Student: Which surface of the target does this minibinder cover?

Tutor: The target is adenylate kinase from Pseudomonadota. The binder lays a strand alongside one of the enzyme's strands, pairing backbone to backbone, and reaches the helices and loops on either side. The structures and verdicts on binding all come from computed predictions, with no experiment behind them.

Student: Here is the target sequence: MSQCVVAFTGISGVGKTTFLKKFAEQMVFQHITGGSLIAAAKNTALDGRDDLRYSNLDENQRLLIEGFALTRNSYAEVIIMDGHVVIDDGKRLTKIPSGVFKALGVTAMVHLEADPTRIAENRSEDTARSRPKYSTEILGQQQDTSRWHAHTIAEELRIGFNIVTHNDVAYLATLLEGTPSD

And here is the starting binder: MKEEIKKGPDSIVYIFKSDQGELVIEETKDYIELELYINGELVDEMVFSHKFLRKRGITPEEFLEETKEIARNIEDYGQFISRAFRVFARRR

Folding the sequences together gives this model.
């Protein structure tokens, strides 16, 4: 049985949670976040099993790889790795190297996109977070950067790349049901 | 082990707490979601659509009751989601 490991990406405010709630009506999948992988790695004693080939990655990237090895359900046909390809720390936008996605065994790259106006609205409605307010123009530029980096990762890994919007939930479900990993 | 139920407008959440962490089962109209928390952090999550449960010959009600029984009796919380998946998988 082959396993579809999807890097499900998109910038903050694009609505990944909303998309995945609708996707949950269509599929059986393991849902994994960067945070959950780091938590899993930190709550187990992985140091004695750490693979030295990853020693040149930063600590968070190493924890992601170790956490996935711990939590990956070998029997799940679809794994949704809910995350980012770029990280905004408020001062700069950092691209995650394709080697991280290769080590995680990603077999498909999906980028969720939305109108920058909608992204801005979603970010302003999230009162639980103290975040800078970016213009729709800047949000569009961040989404473009994220998209192109996701595409670059997919090219380097020789895997499929799909851009989806909130109208494409059923399309994605159908695509993943019919994708063999031979 | 403590068992807790939280009812919301669109879901019922069953929580099983021990010194190992928390097992969470969320029942909605359209899917069942299983979660594992250790030290307050979500470390694993699996989603089972009602559509796929029925396709495999198990009703959402049957799956829910079997996963609750697993949560009540499981010795190693780290094995919860894989044990629950075996309920789904054996209905081929």
């Amino acid at each position: 049985m082959s396993q579809c490991v999807v890097a499900f990406t998109g910038i903050s405010g694009v609505g990944k949670t909303t998309f995945l709630k609708k996707f949950a009506e269509q599929m059986v999948f393991q849902h994994i976040t960067g945070g959950s992988l780091i938590a899993a790695a930190k709550n187990t004693a992985l140091d004695g099993r750490d693979d030295l080939r990853y020693s040149n990655l930063d600590e968070n990237q190493r924890l992601l790889i170790e956490g996935f090895a711990l939590t990956r359900n070998s029997y799940a046909e679809v794994i949704i790795m809910d995350g980012h390809v770029v990280i905004d720390d408020g001062k700069r936008l950092t691209k995650i190297p394709s080697g991280v996605f290769k080590a995680l065994g990603v077999t498909a790259m999906v980028h969720l996109e939305a109108d920058p106006t909608r992204i801005a609205e979603n970010r302003s409605e999230d009162t639980a977070r103290s975040r800078p307010k970016y213009s729709t123009e800047i949000l569009g530029q961040q989404q473009d950067t994220s998209r192109w980096h996701a595409h670059t990762i997919a090219e380097e890994l020789r895997i499929g790349f799909n851009i989806v919007t909130h109208n494409d939930v059923a399309y994605l479900a159908t695509l993943l049901e019919g994708t063999p990993s031979d | 082990m403590k068992e807790e139920i939280k009812k919301g407008p669109d879901s019922i959440v069953y929580i099983f707490k021990s010194d190992q962490g928390e097992l969470v089962i969320e029942e909605t109209k359209d899917y069942i979601e299983l979660e594992l928390y250790i030290n307050g952090e979500l470390v694993d999550e699996m989603v089972f659509s009602h559509k796929f449960l029925r396709k495999r010959g198990i009703t959402p009600e049957e799956f829910l009751e079997e996963t609750k029984e697993i949560a009540r009796n499981i010795e190693d919380y780290g094995q919860f989601i894989s044990r629950a998946f075996r309920v789904f998988a054996r209905r081929r």

I'm worried L42E might wreck binding. Should I be?

Tutor: Yes, binding is predicted to be far worse than for the starting design, our reference. Binder Leu42 sits on the pairing strand and only grazes target Ser36 and Ala39. With glutamate there, the mutant has no reliable placement on the target. A charge may be unwelcome beside the interface, but such light contacts don't explain so large a loss.

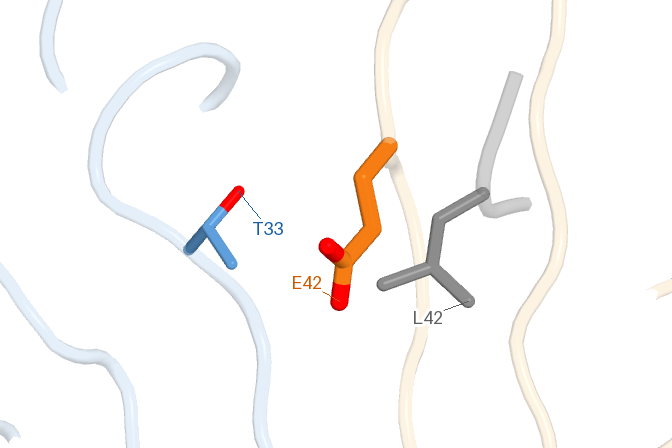
L42E near target Thr33, with the old side chain gray, the new one orange and the target's residues blue. Throughout, dashed lines are the polar contacts of just the one model drawn; some don't hold up in repeat predictions, and the text doesn't count them.

Student: Would S49I make the binder better?

Tutor: Probably not; the prediction is much worse. Binder Ser49, toward the end of the pairing strand, rests against target Glu25 and Met27 and shares a backbone hydrogen bond with Met27. The mutant's position becomes uncertain. Bulky, branched isoleucine may keep the backbones from approaching as closely as serine allows.

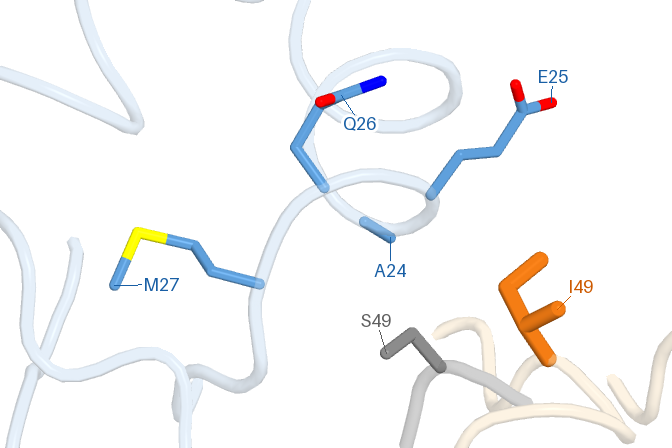
S49I with target Ala24, Glu25, Gln26 and Met27.

Student: Does R92F favour binding or disfavour it?

Tutor: It strongly disfavours it in the prediction. Arg92, the binder's last residue, lies in a loop and makes no lasting contact with the target, yet the phenylalanine mutant finds no convincing fit. The contacts don't explain this result.

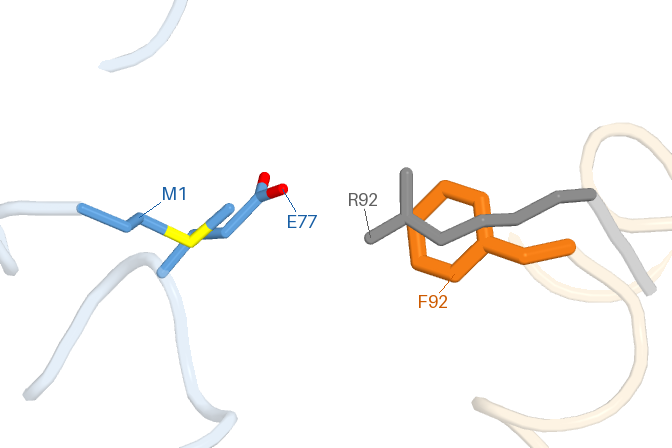
R92F with target Met1 and Glu77.

Student: Say we engineer I81E into the binder. Gain, loss, or no real change?

Tutor: A large predicted loss. Ile81, in the binder's third helix, just brushes target Asn73, and the mutant can't be placed with confidence. Isoleucine may help hold the helix against the rest of the binder, a job that charged glutamate would do poorly, though that is an inference.

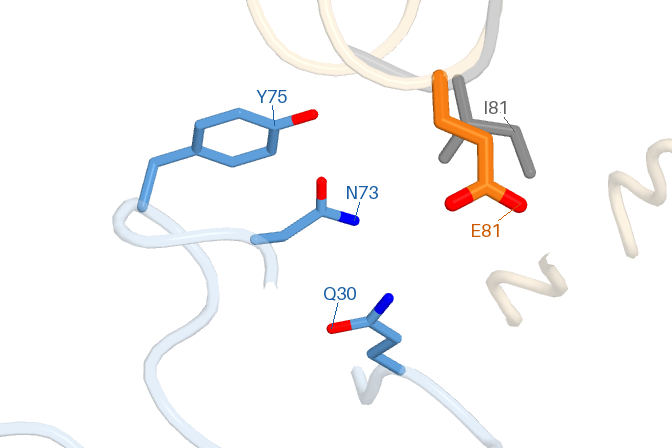
I81E laid onto the reference's pose, with target Gln30, Asn73 and Tyr75.

Student: Would S82E help or hurt the interaction with the target?

Tutor: It is predicted to help. Binder Ser82, also in the third helix, has no consistent target contact, whereas the longer glutamate lies against target Tyr75. Elsewhere, binder Ser49 gains contact with target Gln26, and binder Lys55 forms a salt bridge with target Glu177. The extra reach plausibly steadies the helix against the target's loop. This mutant becomes the reference.

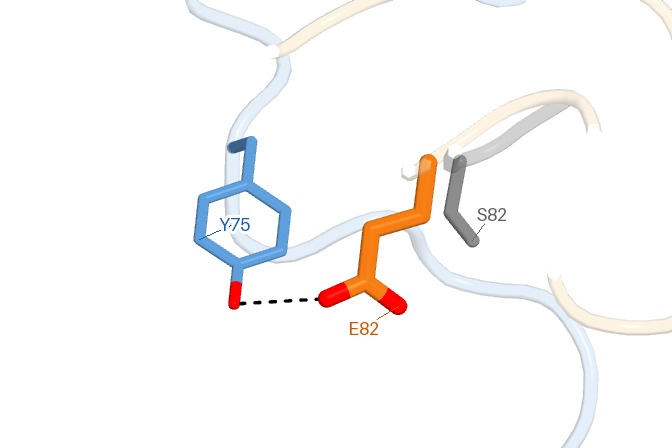
S82E with target Tyr75.

Student: Tell me whether E82Y affects how the binder binds the target.

Tutor: It seems to: predicted binding weakens sharply. Binder Glu82 leans on target Tyr75, but with tyrosine in its place no dependable arrangement emerges. Aromatic rings can stack, but only with suitable room and orientation, which this spot may lack.

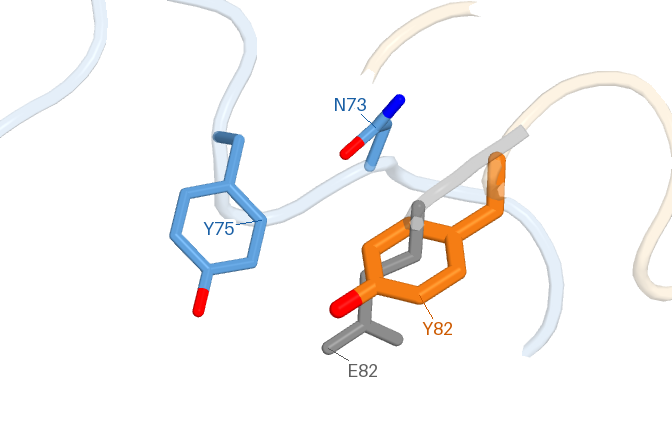
E82Y with target Asn73 and Tyr75.

Student: Should I worry that Y31F might wreck binding?

Tutor: Yes, it is predicted to worsen greatly. Tyr31, on the binder's fourth strand, sits against target Ala24, and the phenylalanine mutant has no well-defined bound position. The swap removes only a hydroxyl, so that group appears to matter, although the contacts don't reveal why.

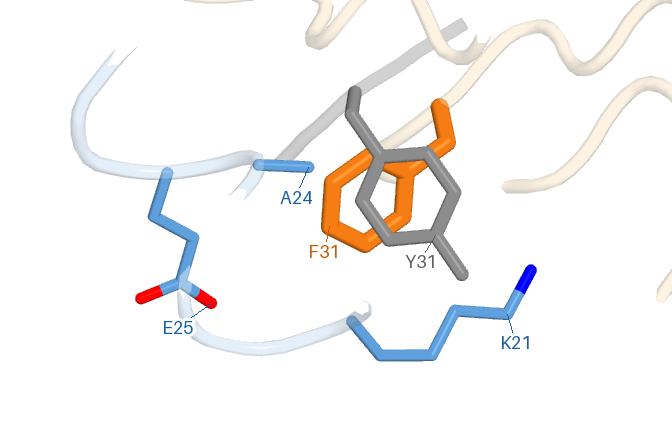
Y31F with target Lys21, Ala24 and Glu25.

Student: Would I81E make the binder better now that it carries Glu82?

Tutor: Probably not; it again looks far worse in the prediction. Binder Ile81 still only skims target Asn73, and the mutant again lacks a trustworthy fit. The same result beside either serine or glutamate suggests that the trouble lies in position 81 itself.

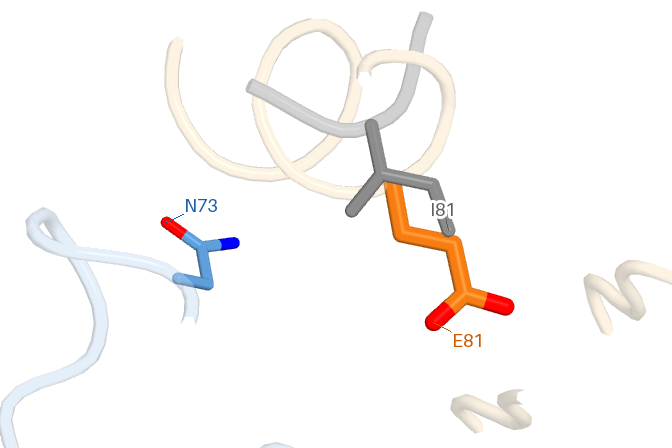
I81E with target Asn73.

Student: Does E82L favour binding or disfavour it?

Tutor: It is computed to disfavour it heavily. Binder Glu82 contacts target Tyr75, and leucine might seem a natural partner for that ring, but it becomes unclear where the binder sits. A hydrophobic side chain is apparently no substitute here.

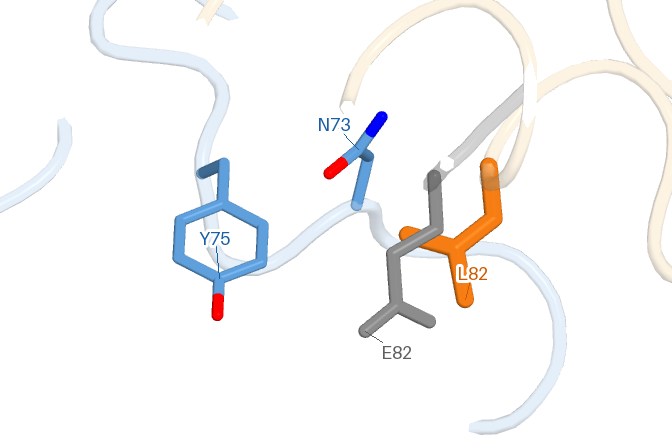
E82L with target Asn73 and Tyr75.

Student: Say we put in E82I instead. Gain, loss, or no real change?

Tutor: A large predicted loss. The contact between binder Glu82 and target Tyr75 again gives way to an uncertain complex. Serine, tyrosine, leucine and isoleucine all fare worse than glutamate, which suggests that the position suits a flexible side chain with a charged tip. Glu82 stays.

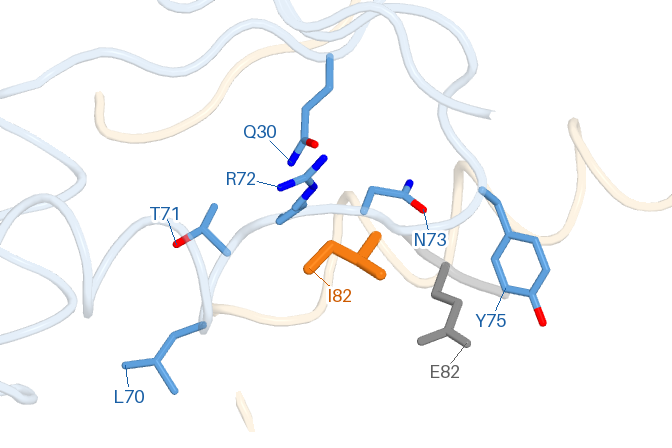
E82I with target Gln30, Asn73, Tyr75 and nearby residues.

Student: Would D30F help or hurt the interaction?

Tutor: Neither, really; predicted binding is about the same. Binder Asp30, in a loop, touches target Glu25, putting like charges close together. Phenylalanine keeps the contact and removes the charge, to no clear benefit. Perhaps water screens the repulsion, so it costs little. The reference keeps Asp30.

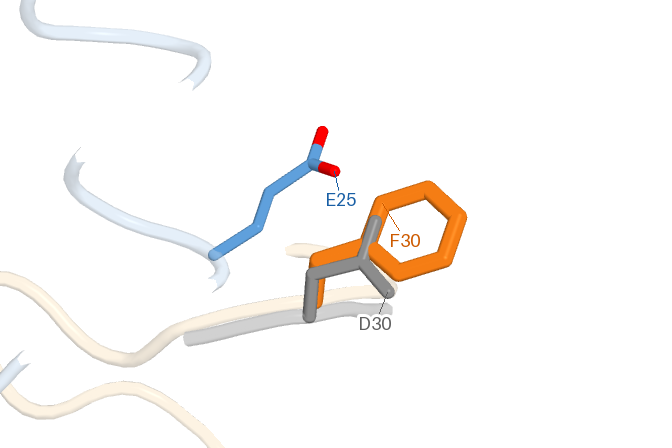
D30F with target Glu25.

Student: Tell me whether F52K affects binding.

Tutor: It seems to: predicted binding improves greatly. Phe52, in the binder's first helix, lies against target Gln26, Met27, Val28 and Glu177. Lysine gives up Gln26, stays against Met27 and Val28, and forms a salt bridge with Glu177. Binder Lys55 loses its own bridge to that glutamate, while binder Met46 picks up contact with target Gln30.

Lysine probably suits this mixed patch because its carbon chain covers the nonpolar residues while its positive tip meets the acid. This mutant, carrying S82E and F52K, is the new reference.

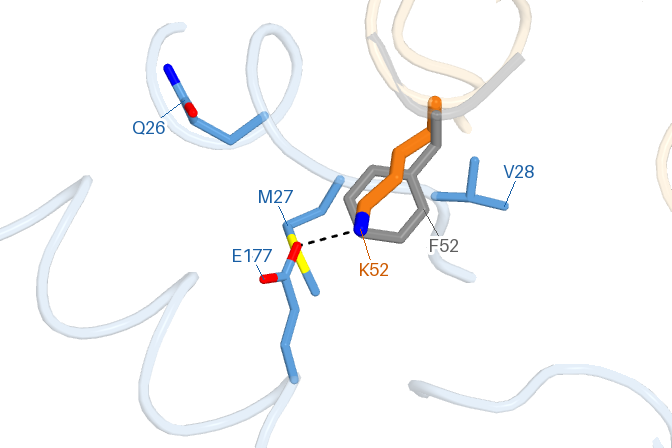
F52K with target Gln26, Met27, Val28 and Glu177.

Student: I'm worried F85L might wreck binding. Should I be?

Tutor: No, it seems to leave predicted binding alone. Phe85, in the binder's third helix, rests on target Tyr75. Leucine keeps that contact and adds target Asn73 and Ala76. Binder Met46, Glu82 and Arg86 also gain contact with target Val28, Asn73 and Tyr75, respectively. An aromatic ring seems unnecessary here, and touching more residues brings no clear advantage. Phe85 stays.

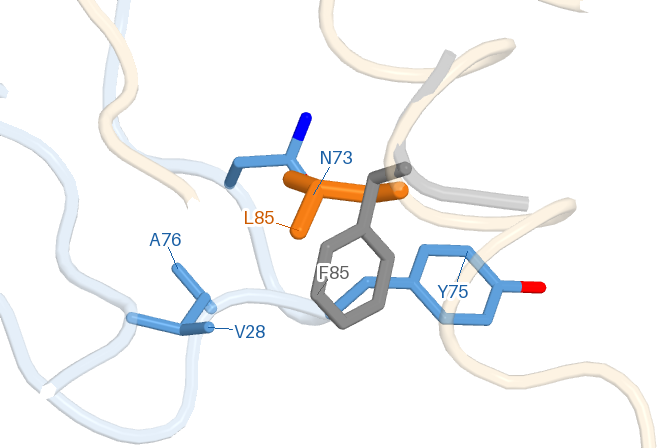
F85L with target Val28, Asn73, Tyr75 and Ala76.

Student: Would M46F make the binder better?

Tutor: Probably not; modelled binding is worse. Binder Met46, in the middle of the pairing strand, nestles against target Phe29, Gln30 and Ala76. Phenylalanine keeps these and also reaches target Val28 and Asn73, so lost contacts aren't the explanation. The rigid ring may fit less comfortably than methionine, which can bend to suit the space.

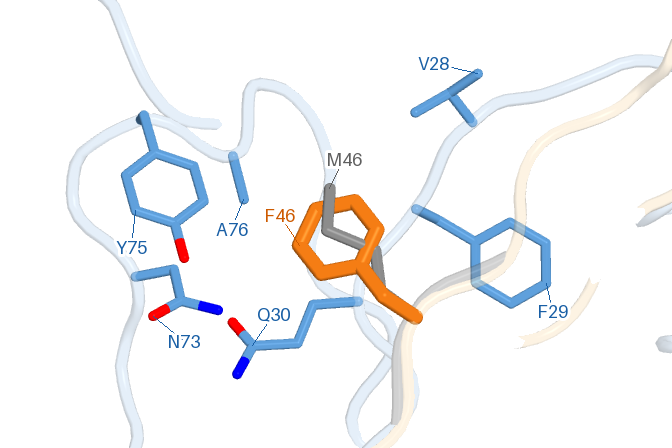
M46F with target Val28, Phe29, Gln30, Asn73, Tyr75 and Ala76.

Student: Does V43I favour binding or disfavour it?

Tutor: Neither, going by the prediction. Binder Val43, on the pairing strand, meets Ala39 and Ala40 on a target helix, and isoleucine does the same. Both are branched, hydrophobic and at home in strands, and the extra carbon seems to add nothing. The reference keeps Val43.

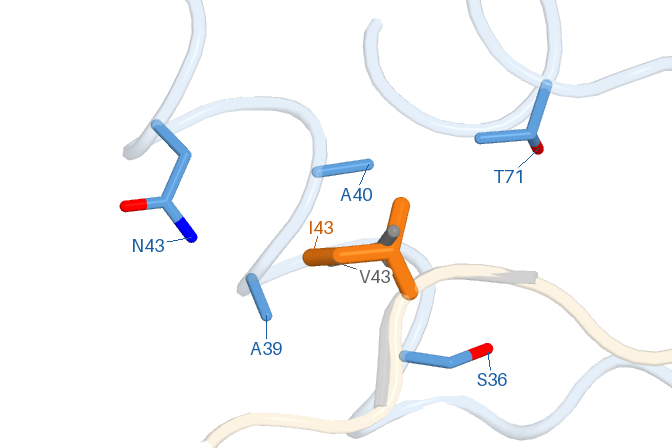
V43I with target Ser36, Ala39, Ala40, Asn43 and Thr71.

Student: Say we engineer in D30N. Gain, loss, or no real change?

Tutor: No real change is predicted. Asparagine is close to binder Asp30 in shape and still touches target Glu25, but carries no charge. Together with D30F, this suggests that the like charges are not what limits the interface. The swap isn't carried forward.

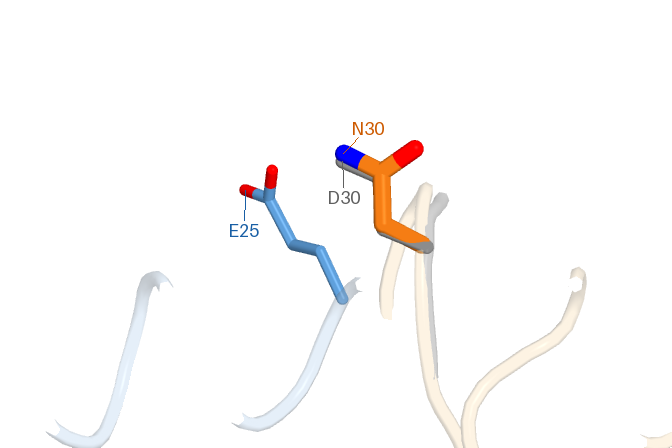
D30N with target Glu25.

Student: Which design comes out best overall?

Tutor: The one with S82E and F52K. Its interface is confidently modelled, and its predicted binding is far better than the starting design's.

Its sequence is: MKEEIKKGPDSIVYIFKSDQGELVIEETKDYIELELYINGELVDEMVFSHKKLRKRGITPEEFLEETKEIARNIEDYGQFIERAFRVFARRR

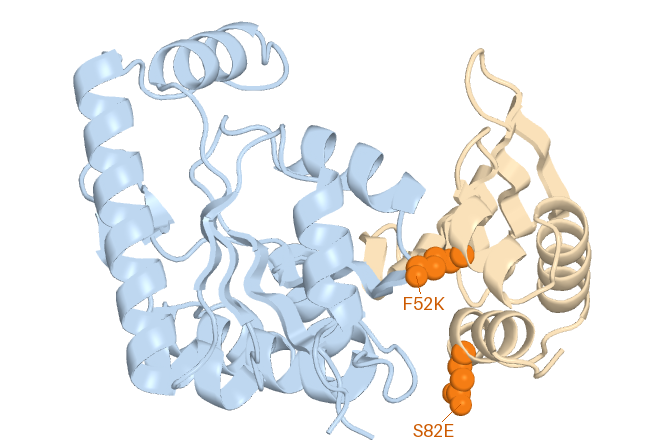
The whole final complex, with the target pale blue, the binder pale orange and the changed side chains, Glu82 and Lys52, as orange spheres.

Student: So what does this target want from a binder?

Tutor: The predictions favour a paired strand with a helix making contact on each flank of the site. Binder Glu45, Val47 and Ser49 make backbone hydrogen bonds with target His31, Phe29 and Met27, respectively. Along that strand, small serine is preferred to isoleucine at 49 and flexible methionine to phenylalanine at 46, while either valine or isoleucine serves at 43. Binder Asn39 and Asp44 add hydrogen bonds to target Asn43 and Gln30, though no swap tests them.

On the binder's helices, the predictions favour long, charged side chains that also make close contact: lysine at 52, lying across target Met27 and Val28 and pairing with Glu177, and glutamate at 82, resting against target Tyr75. Binder position 85 accepts phenylalanine or leucine, and removing the charge at 30 makes little difference.

They argue against tyrosine, leucine or isoleucine at binder position 82, glutamate in place of Leu42 or Ile81, and phenylalanine in place of Tyr31 or Arg92. Several of those positions have little or no contact with the target, so a residue that looks idle at the interface isn't necessarily free to change.